# Side-chain changes in a minibinder for a late promoter transcription accessory protein

Target, the late promoter transcription accessory protein: MRYQDVVIERLRQGLASVDHGIAQTFVDECSSPASSLYEFSDRVNRHFAGLLQTCGVKPQPRDFEVPEDNDAIPYWIEDLENRVHPVLKSTRGKKDGTESTAA

Starting binder, 92 residues: MLDIIMKKNNKLKYALMKAQHENASVAEVEILKQEALALQKQHKSFVKSAQEASPEYVERNKEFIEGIRNLQKHIMKLVRKVMREAEAREAQ

Predicted structure:
């Protein structure tokens, strides 16, 4: 039993509802066993920070650190999704509708 | 130390989201508001002390310091929103 696995699966499901490829990349980068909560948190943070940067959004440092308190996890996921999913959907909308502006 | 300050601010953000979800009272939100103000003071004091001790450290960590400041601005917006919702419920 690893709470990390629960966190990974919940985040994967949310990402898959936006883009299956993005969800698969997240799993590929973050699902390996981490030796500590710090290592896991660092991976997740770097992944989502990088994802936003590919969409032209610069996150603040440590914007997506995984909380140590399990009770905070649902609210952390909600906050993350509120900040990440709209950016992903907006970027997909641009690609779908206006290819020439993507330069 | 910036790690500790960041973690405390995030913990408070999630506590506010929980309070909003659970329809916290005005009194309960006021406690969280005072914690948010205390954390702002803690960050400001830390940055001031760090600047006196090592301006190079502050420059190296400029983005992290600004990131915490932006998080605190977001937290205050959330405090105001959650407080308005609590006040509205108690006015009924």

The target site combines a helical face (Ala72, Tyr75, Trp76, Glu78, Asp79, Arg83) with loop residues (Gln60, Pro61, Arg62, Pro67, Glu68). All structures and binding effects here are computed predictions, not experimental findings.

Each round changes the binder's parent sequence, the best design so far, and is compared with it. Changes carry forward only where stated.

## Round 1: F64E

Problem: What does F64E do in helix 3?

Solution: Predicted binding is essentially unchanged. Phe64 rests against target Pro61, whereas Glu64 forms a salt bridge with target Arg62, apparently an even trade.

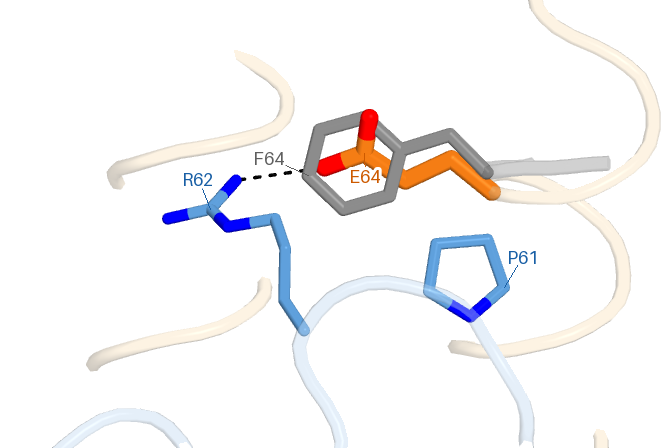
F64E beside target Pro61 and Arg62, with the old side chain gray, the new one orange and target residues blue. Throughout, dashed lines are the polar contacts of just the one model drawn; only those that persist from model to model count as bonds in the text.

## Round 2: M17N+H21V

Problem: How does helix 1 respond to M17N+H21V?

Solution: The pair is predicted to destabilize the complex greatly. Met17 lies across target Tyr75, Glu78 and Asp79, and His21 also meets that tyrosine. Shorter side chains may leave this patch uncovered, but the variant cannot be placed reliably.

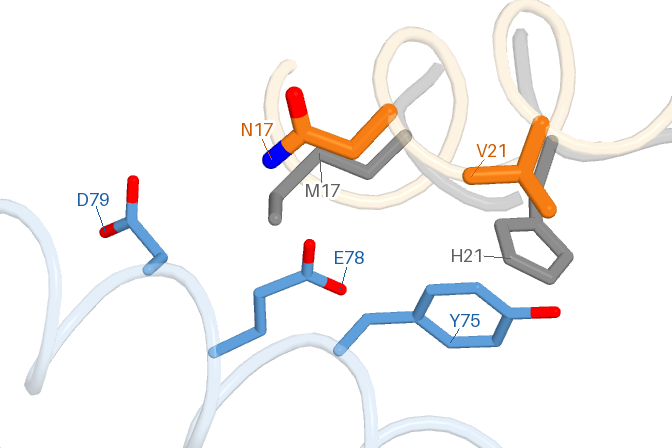
M17N+H21V with target Tyr75, Glu78 and Asp79.

## Round 3: M17R

Problem: What happens when M17R brings a positive charge near target Glu78 and Asp79?

Solution: Much weaker binding is predicted. No dependable arrangement emerges. Despite the nearby acids, methionine's nonpolar contact with target Tyr75 may matter more than charge pairing.

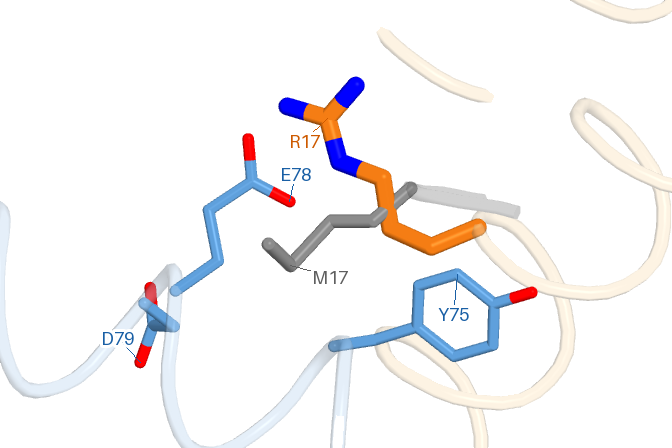
M17R with target Tyr75, Glu78 and Asp79.

## Round 4: K13Y

Problem: How does K13Y in helix 1 fare?

Solution: It is predicted to destabilize the complex severely. Lys13 forms a salt bridge with target Asp79 while sitting near positive target Arg83. Losing the bridge probably outweighs any relief from repulsion, though tyrosine's placement is uncertain.

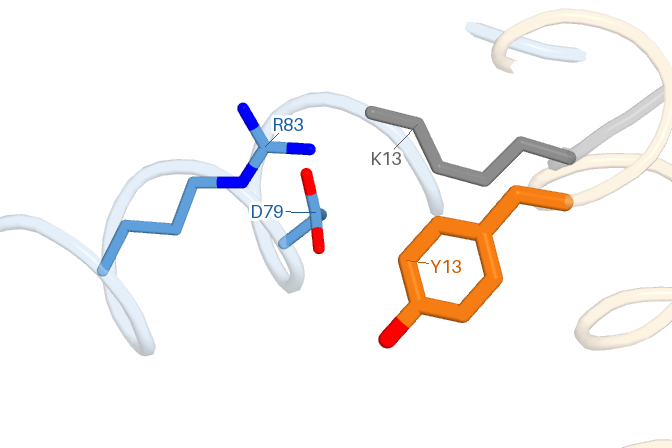
K13Y with target Asp79 and Arg83.

## Round 5: K7R+Y14K

Problem: What follows from K7R+Y14K in helix 1?

Solution: The variant is predicted to bind far more weakly. In the parent sequence, Lys7 pairs with target Glu68, and Tyr14 nestles among target Pro67, Ala72, Tyr75, Trp76 and Asp79. Lysine plausibly suits that largely nonpolar pocket poorly, but the new contacts are unresolved and neither change is isolated.

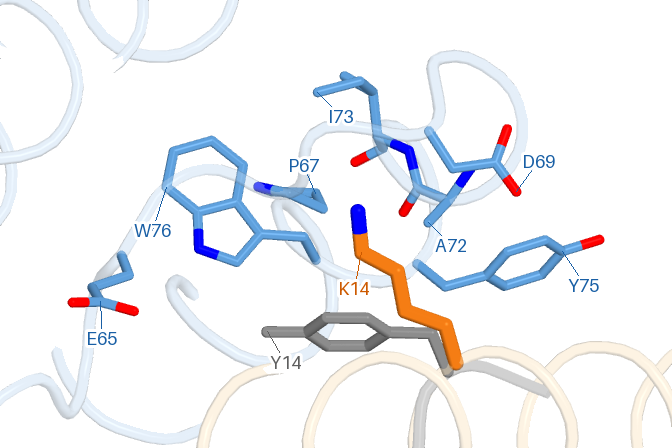
Y14K, overlaid on the earlier pose, with target Pro67, Ala72, Tyr75 and Trp76.

## Round 6: K18E

Problem: What does the helix 1 charge reversal K18E do?

Solution: Strong destabilization of the complex is predicted. Lys18 lies against target Tyr75, while the variant has no trustworthy pose. Glutamate is shorter and may be repelled by this acidic face.

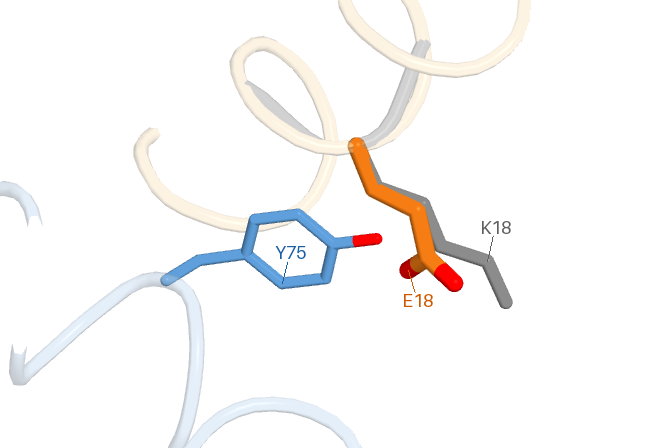
K18E, overlaid on the earlier pose, with target Tyr75.

## Round 7: G67K

Problem: What comes of adding a side chain to helix 3 with G67K?

Solution: The design is predicted to bind more weakly. Gly67 only grazes target Gln60; lysine packs there and bridges to target Asp63. However, binder Phe64 leaves target Pro61, and the contacts alone do not explain the net loss.

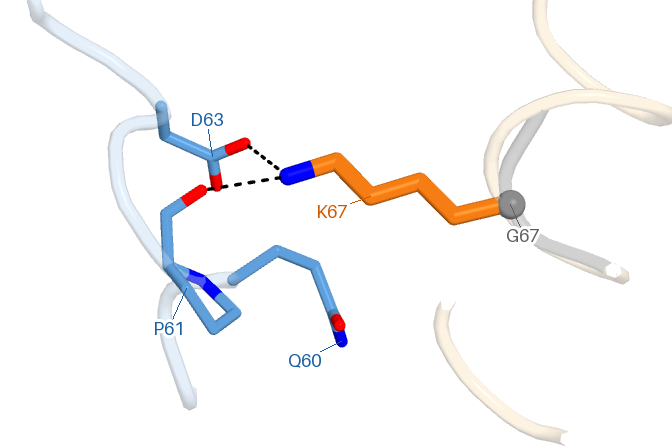
G67K with target Gln60, Pro61 and Asp63, the old binder overlaid on the new pose.

## Round 8: G67A

Problem: What does G67A do at the same position?

Solution: It is predicted to stabilize the complex and joins the parent sequence. Ala67 packs against target Gln60. Binder Phe64 again leaves target Pro61, so that loss alone cannot explain lysine's result. A small, helix-favoring side chain may simply fit better.

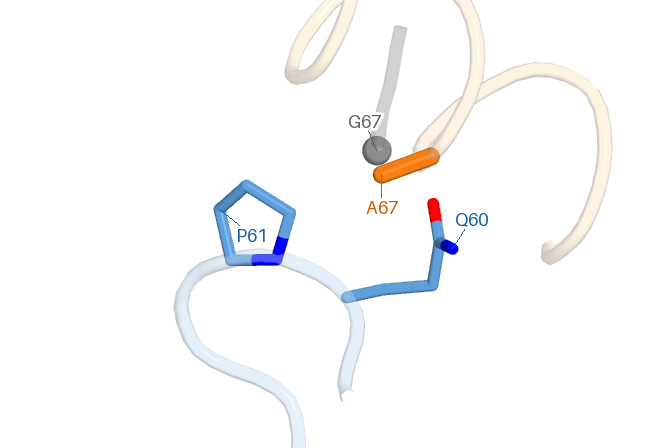
G67A with target Gln60 and Pro61.

## Round 9: N10H+K44D

Problem: How does N10H+K44D, spanning helices 1 and 2, affect binding?

Solution: Tighter binding is predicted, and both changes carry forward. Asn10 has no lasting contact, whereas His10 brushes target Arg62 and Asp63. Binder Ala67 gains packing against target Pro61. Position 44 has no steady partner before or after, and the source of the gain remains unclear.

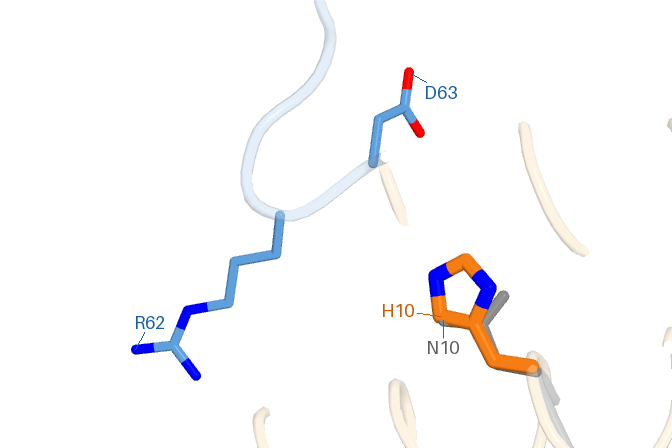
N10H with target Arg62 and Asp63.

## Round 10: D3I+K7G

Problem: What is the effect of D3I+K7G in helix 1?

Solution: Together they are predicted to destabilize the complex. Ile3 still touches target Arg62, but the salt bridges to target Arg62 and Glu68 vanish, a likely cost. Binder Phe64 and Ala67 also lose loop packing, although Tyr14 gains contact with target Asp79.

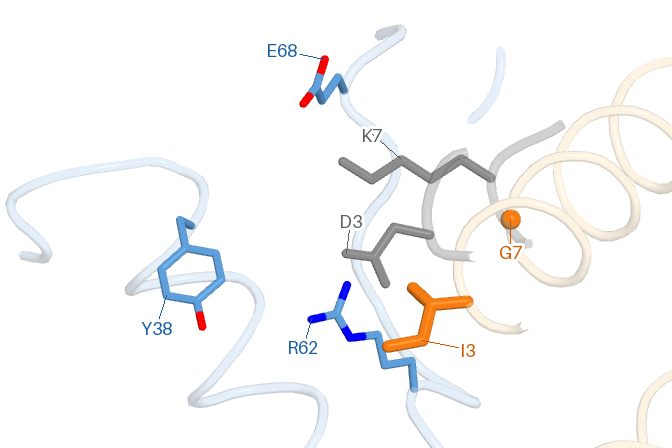
D3I+K7G with target Tyr38, Arg62 and Glu68.

## Round 11: K13T+Y14F

Problem: How does the neighboring pair K13T+Y14F fare?

Solution: Predicted binding is much weaker. Thr13 only skims target Asp79, without a salt bridge. Phe14 keeps target Ala72 and Tyr75 but loses Pro67 and Trp76. Binder His74 gains a hydrogen bond to target Asp79 and packing against target Arg83, apparently too little compensation.

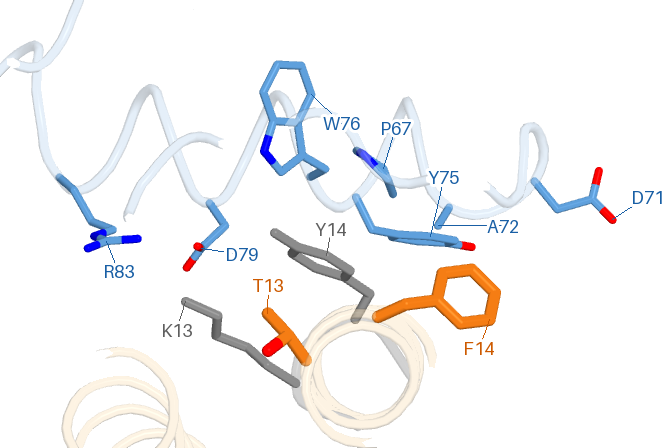
K13T+Y14F with target Pro67, Ala72, Tyr75, Trp76, Asp79 and Arg83.

## Round 12: D3L

Problem: What does D3L do by itself?

Solution: This variant is predicted to bind more weakly. Leucine retains packing against target Arg62 but cannot form aspartate's salt bridge, suggesting that the charge matters.

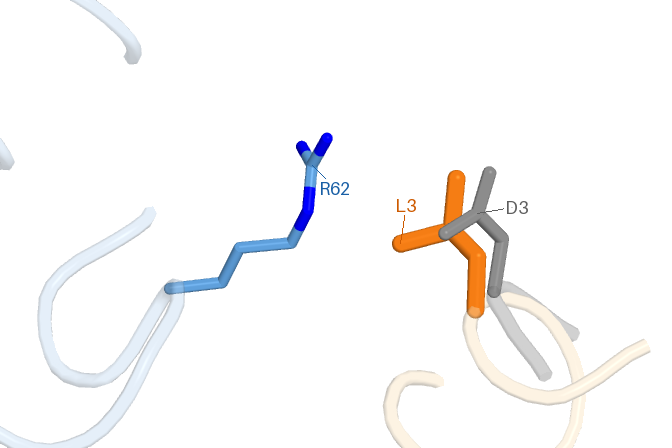
D3L with target Arg62.

## Round 13: K7A+K18R+F64Y

Problem: What results from K7A+K18R+F64Y?

Solution: The combination is predicted to destabilize the complex greatly. Ala7 cannot bridge to target Glu68, Tyr64 trades packing on target Arg62 for glancing contacts, and binder Ala67 leaves target Pro61. Arg18 keeps target Tyr75 and adds a salt bridge to target Asp69, which seemingly cannot offset these losses.

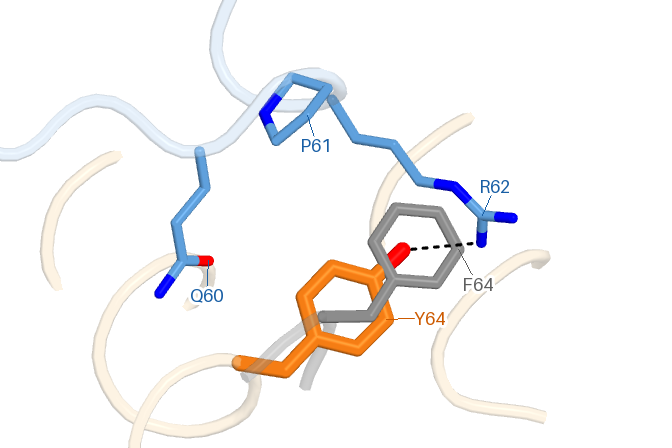
F64Y with target Gln60, Pro61 and Arg62.

## Round 14: H10M+M17Y

Problem: How does helix 1 take H10M+M17Y?

Solution: Far weaker binding is predicted. Tyr17 keeps methionine's partners and adds a hydrogen bond to target Asp79, while Met10 grazes target Asp63 but no longer Arg62. These contacts do not explain so large a drop.

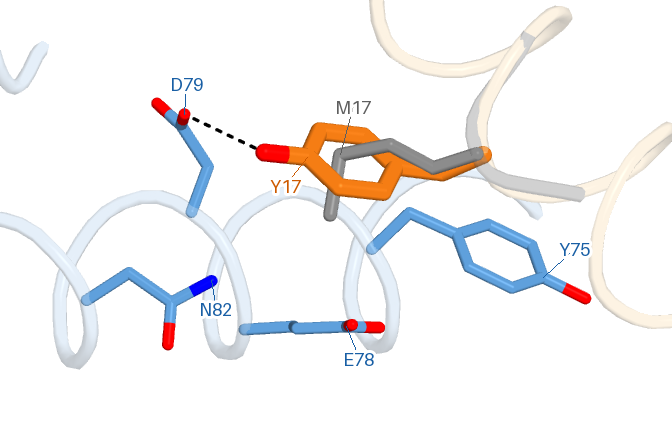
M17Y with target Tyr75, Glu78, Asp79 and Asn82.

## Round 15: K18Y

Problem: What happens when K18Y introduces a ring?

Solution: The change is predicted to destabilize the complex sharply. Tyr18 still meets target Tyr75, but binder His21 loses its hydrogen bond to target Glu78. Lysine's flexibility and charge may both suit this spot.

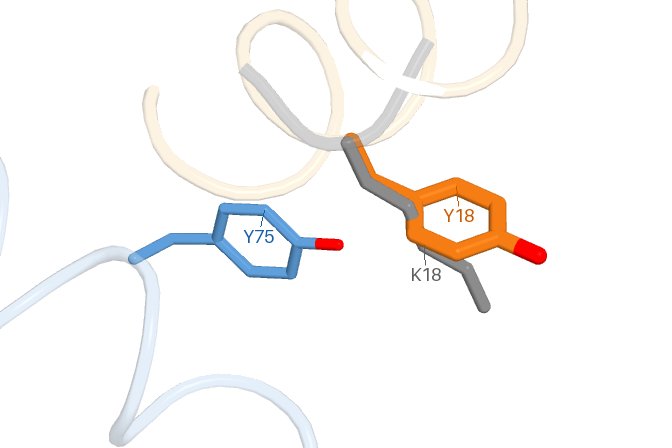
K18Y with target Tyr75.

## Round 16: D3N+K7M+Y14H

Problem: What does D3N+K7M+Y14H do along helix 1?

Solution: The design is predicted to bind much more weakly. Its geometry is uncertain, but it lacks the charges that pair with target Arg62 and Glu68, and offers the Tyr14 pocket a smaller, more polar ring. Any of these could contribute.

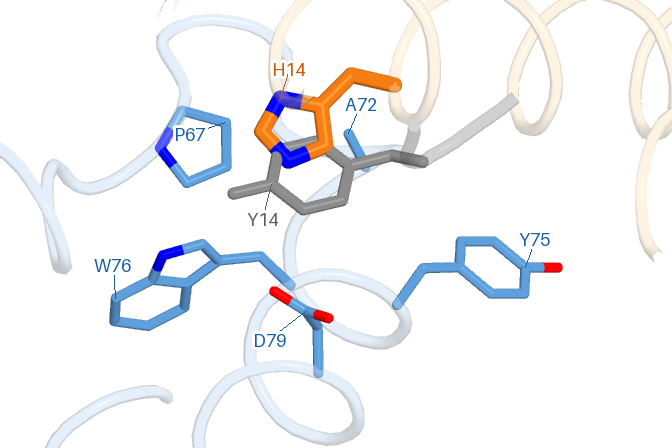
Y14H with target Pro67, Ala72, Tyr75, Trp76 and Asp79.

## Round 17: L2I+M6F+F64E

Problem: What follows from L2I+M6F+F64E in helices 1 and 3?

Solution: The set is predicted to stabilize the complex and enters the parent sequence. Met6 scarcely reaches target Pro61, whereas Phe6 packs against target Arg62. Position 64 shifts from that arginine to target Pro61, and position 2 still lacks steady contact. Phe6 may take over the role of the Phe64 ring, though its effect is not isolated.

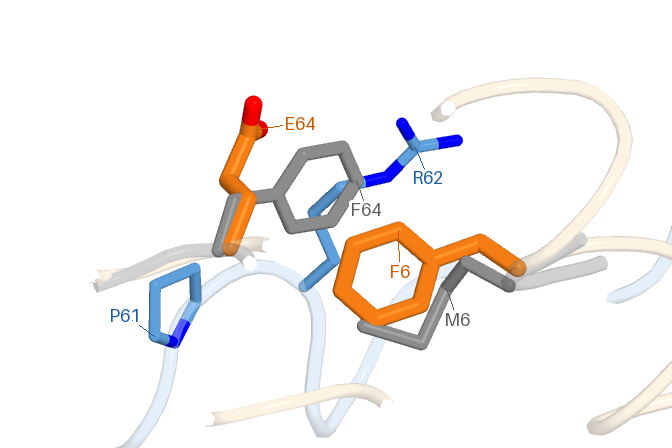
M6F+F64E with target Pro61 and Arg62.

## Round 18: F6D+E63Y

Problem: How does F6D+E63Y fare in those same helices?

Solution: A large destabilization is predicted. Asp6 only brushes target Pro61 and Arg62, and binder Tyr63, like the glutamate before it, makes just faint loop contact. Binder Glu64 gains a bridge to target Arg62, but binder Lys7, Tyr14 and His21 lose their links to target Glu68, Pro67 and Glu78, respectively, suggesting a broader shift.

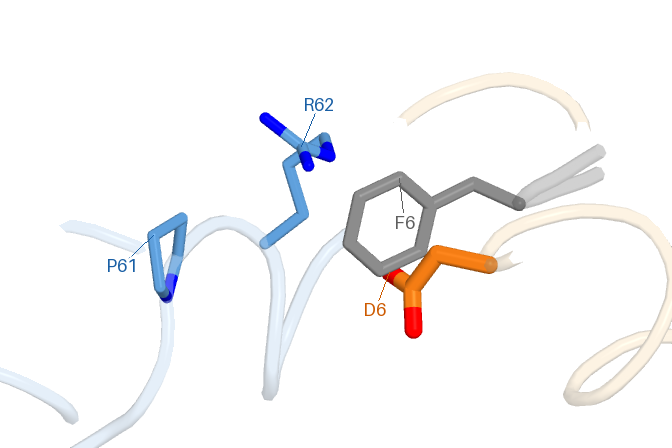
F6D with target Pro61 and Arg62.

## Round 19: K7R+A67V

Problem: What is the effect of K7R+A67V?

Solution: The variant is predicted to bind far more weakly. Arg7 sits near positive target Arg62 instead of pairing with target Glu68. Val67 meets target Gln60 rather than Pro61, and binder Asn70 loses its hydrogen bond to that glutamine. Repulsion, crowding or both may be responsible.

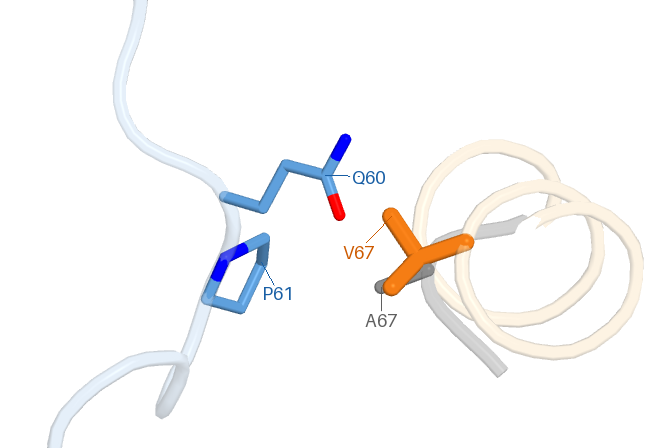
A67V with target Gln60 and Pro61.

## The resulting design

The best design carries L2I+M6F+N10H+K44D+F64E+G67A and is predicted to bind much more tightly than the starting binder.

Final sequence: MIDIIFKKNHKLKYALMKAQHENASVAEVEILKQEALALQKQHDSFVKSAQEASPEYVERNKEEIEAIRNLQKHIMKLVRKVMREAEAREAQ

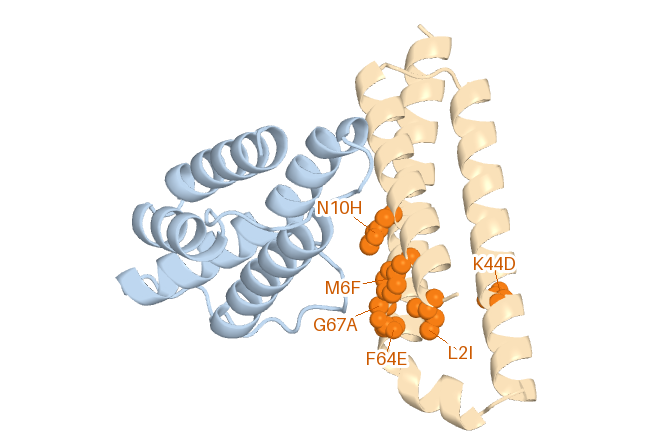
The final complex, with the target pale blue, the binder pale orange and side chains that differ from the start as orange spheres.

## What this target wants

Against the target's helical face, the predictions favor binder Tyr14 in the pocket, Lys13 paired with target Asp79, and flexible Met17 and Lys18 around target Tyr75, with His21 hydrogen bonding to target Glu78. Every variant altering these positions is predicted to bind much more weakly, although several include other changes.

Along the loop, they favor acidic Asp3 and aromatic Phe6 at target Arg62, Lys7 opposite target Glu68, Glu64 and small Ala67 against target Pro61, and polar Asn70 at target Gln60.

They disfavor removing the helix 1 salt bridges, putting arginine at position 17 or glutamate at 18, and enlarging position 67 beyond alanine. An added salt bridge or hydrogen bond does not by itself ensure tighter predicted binding.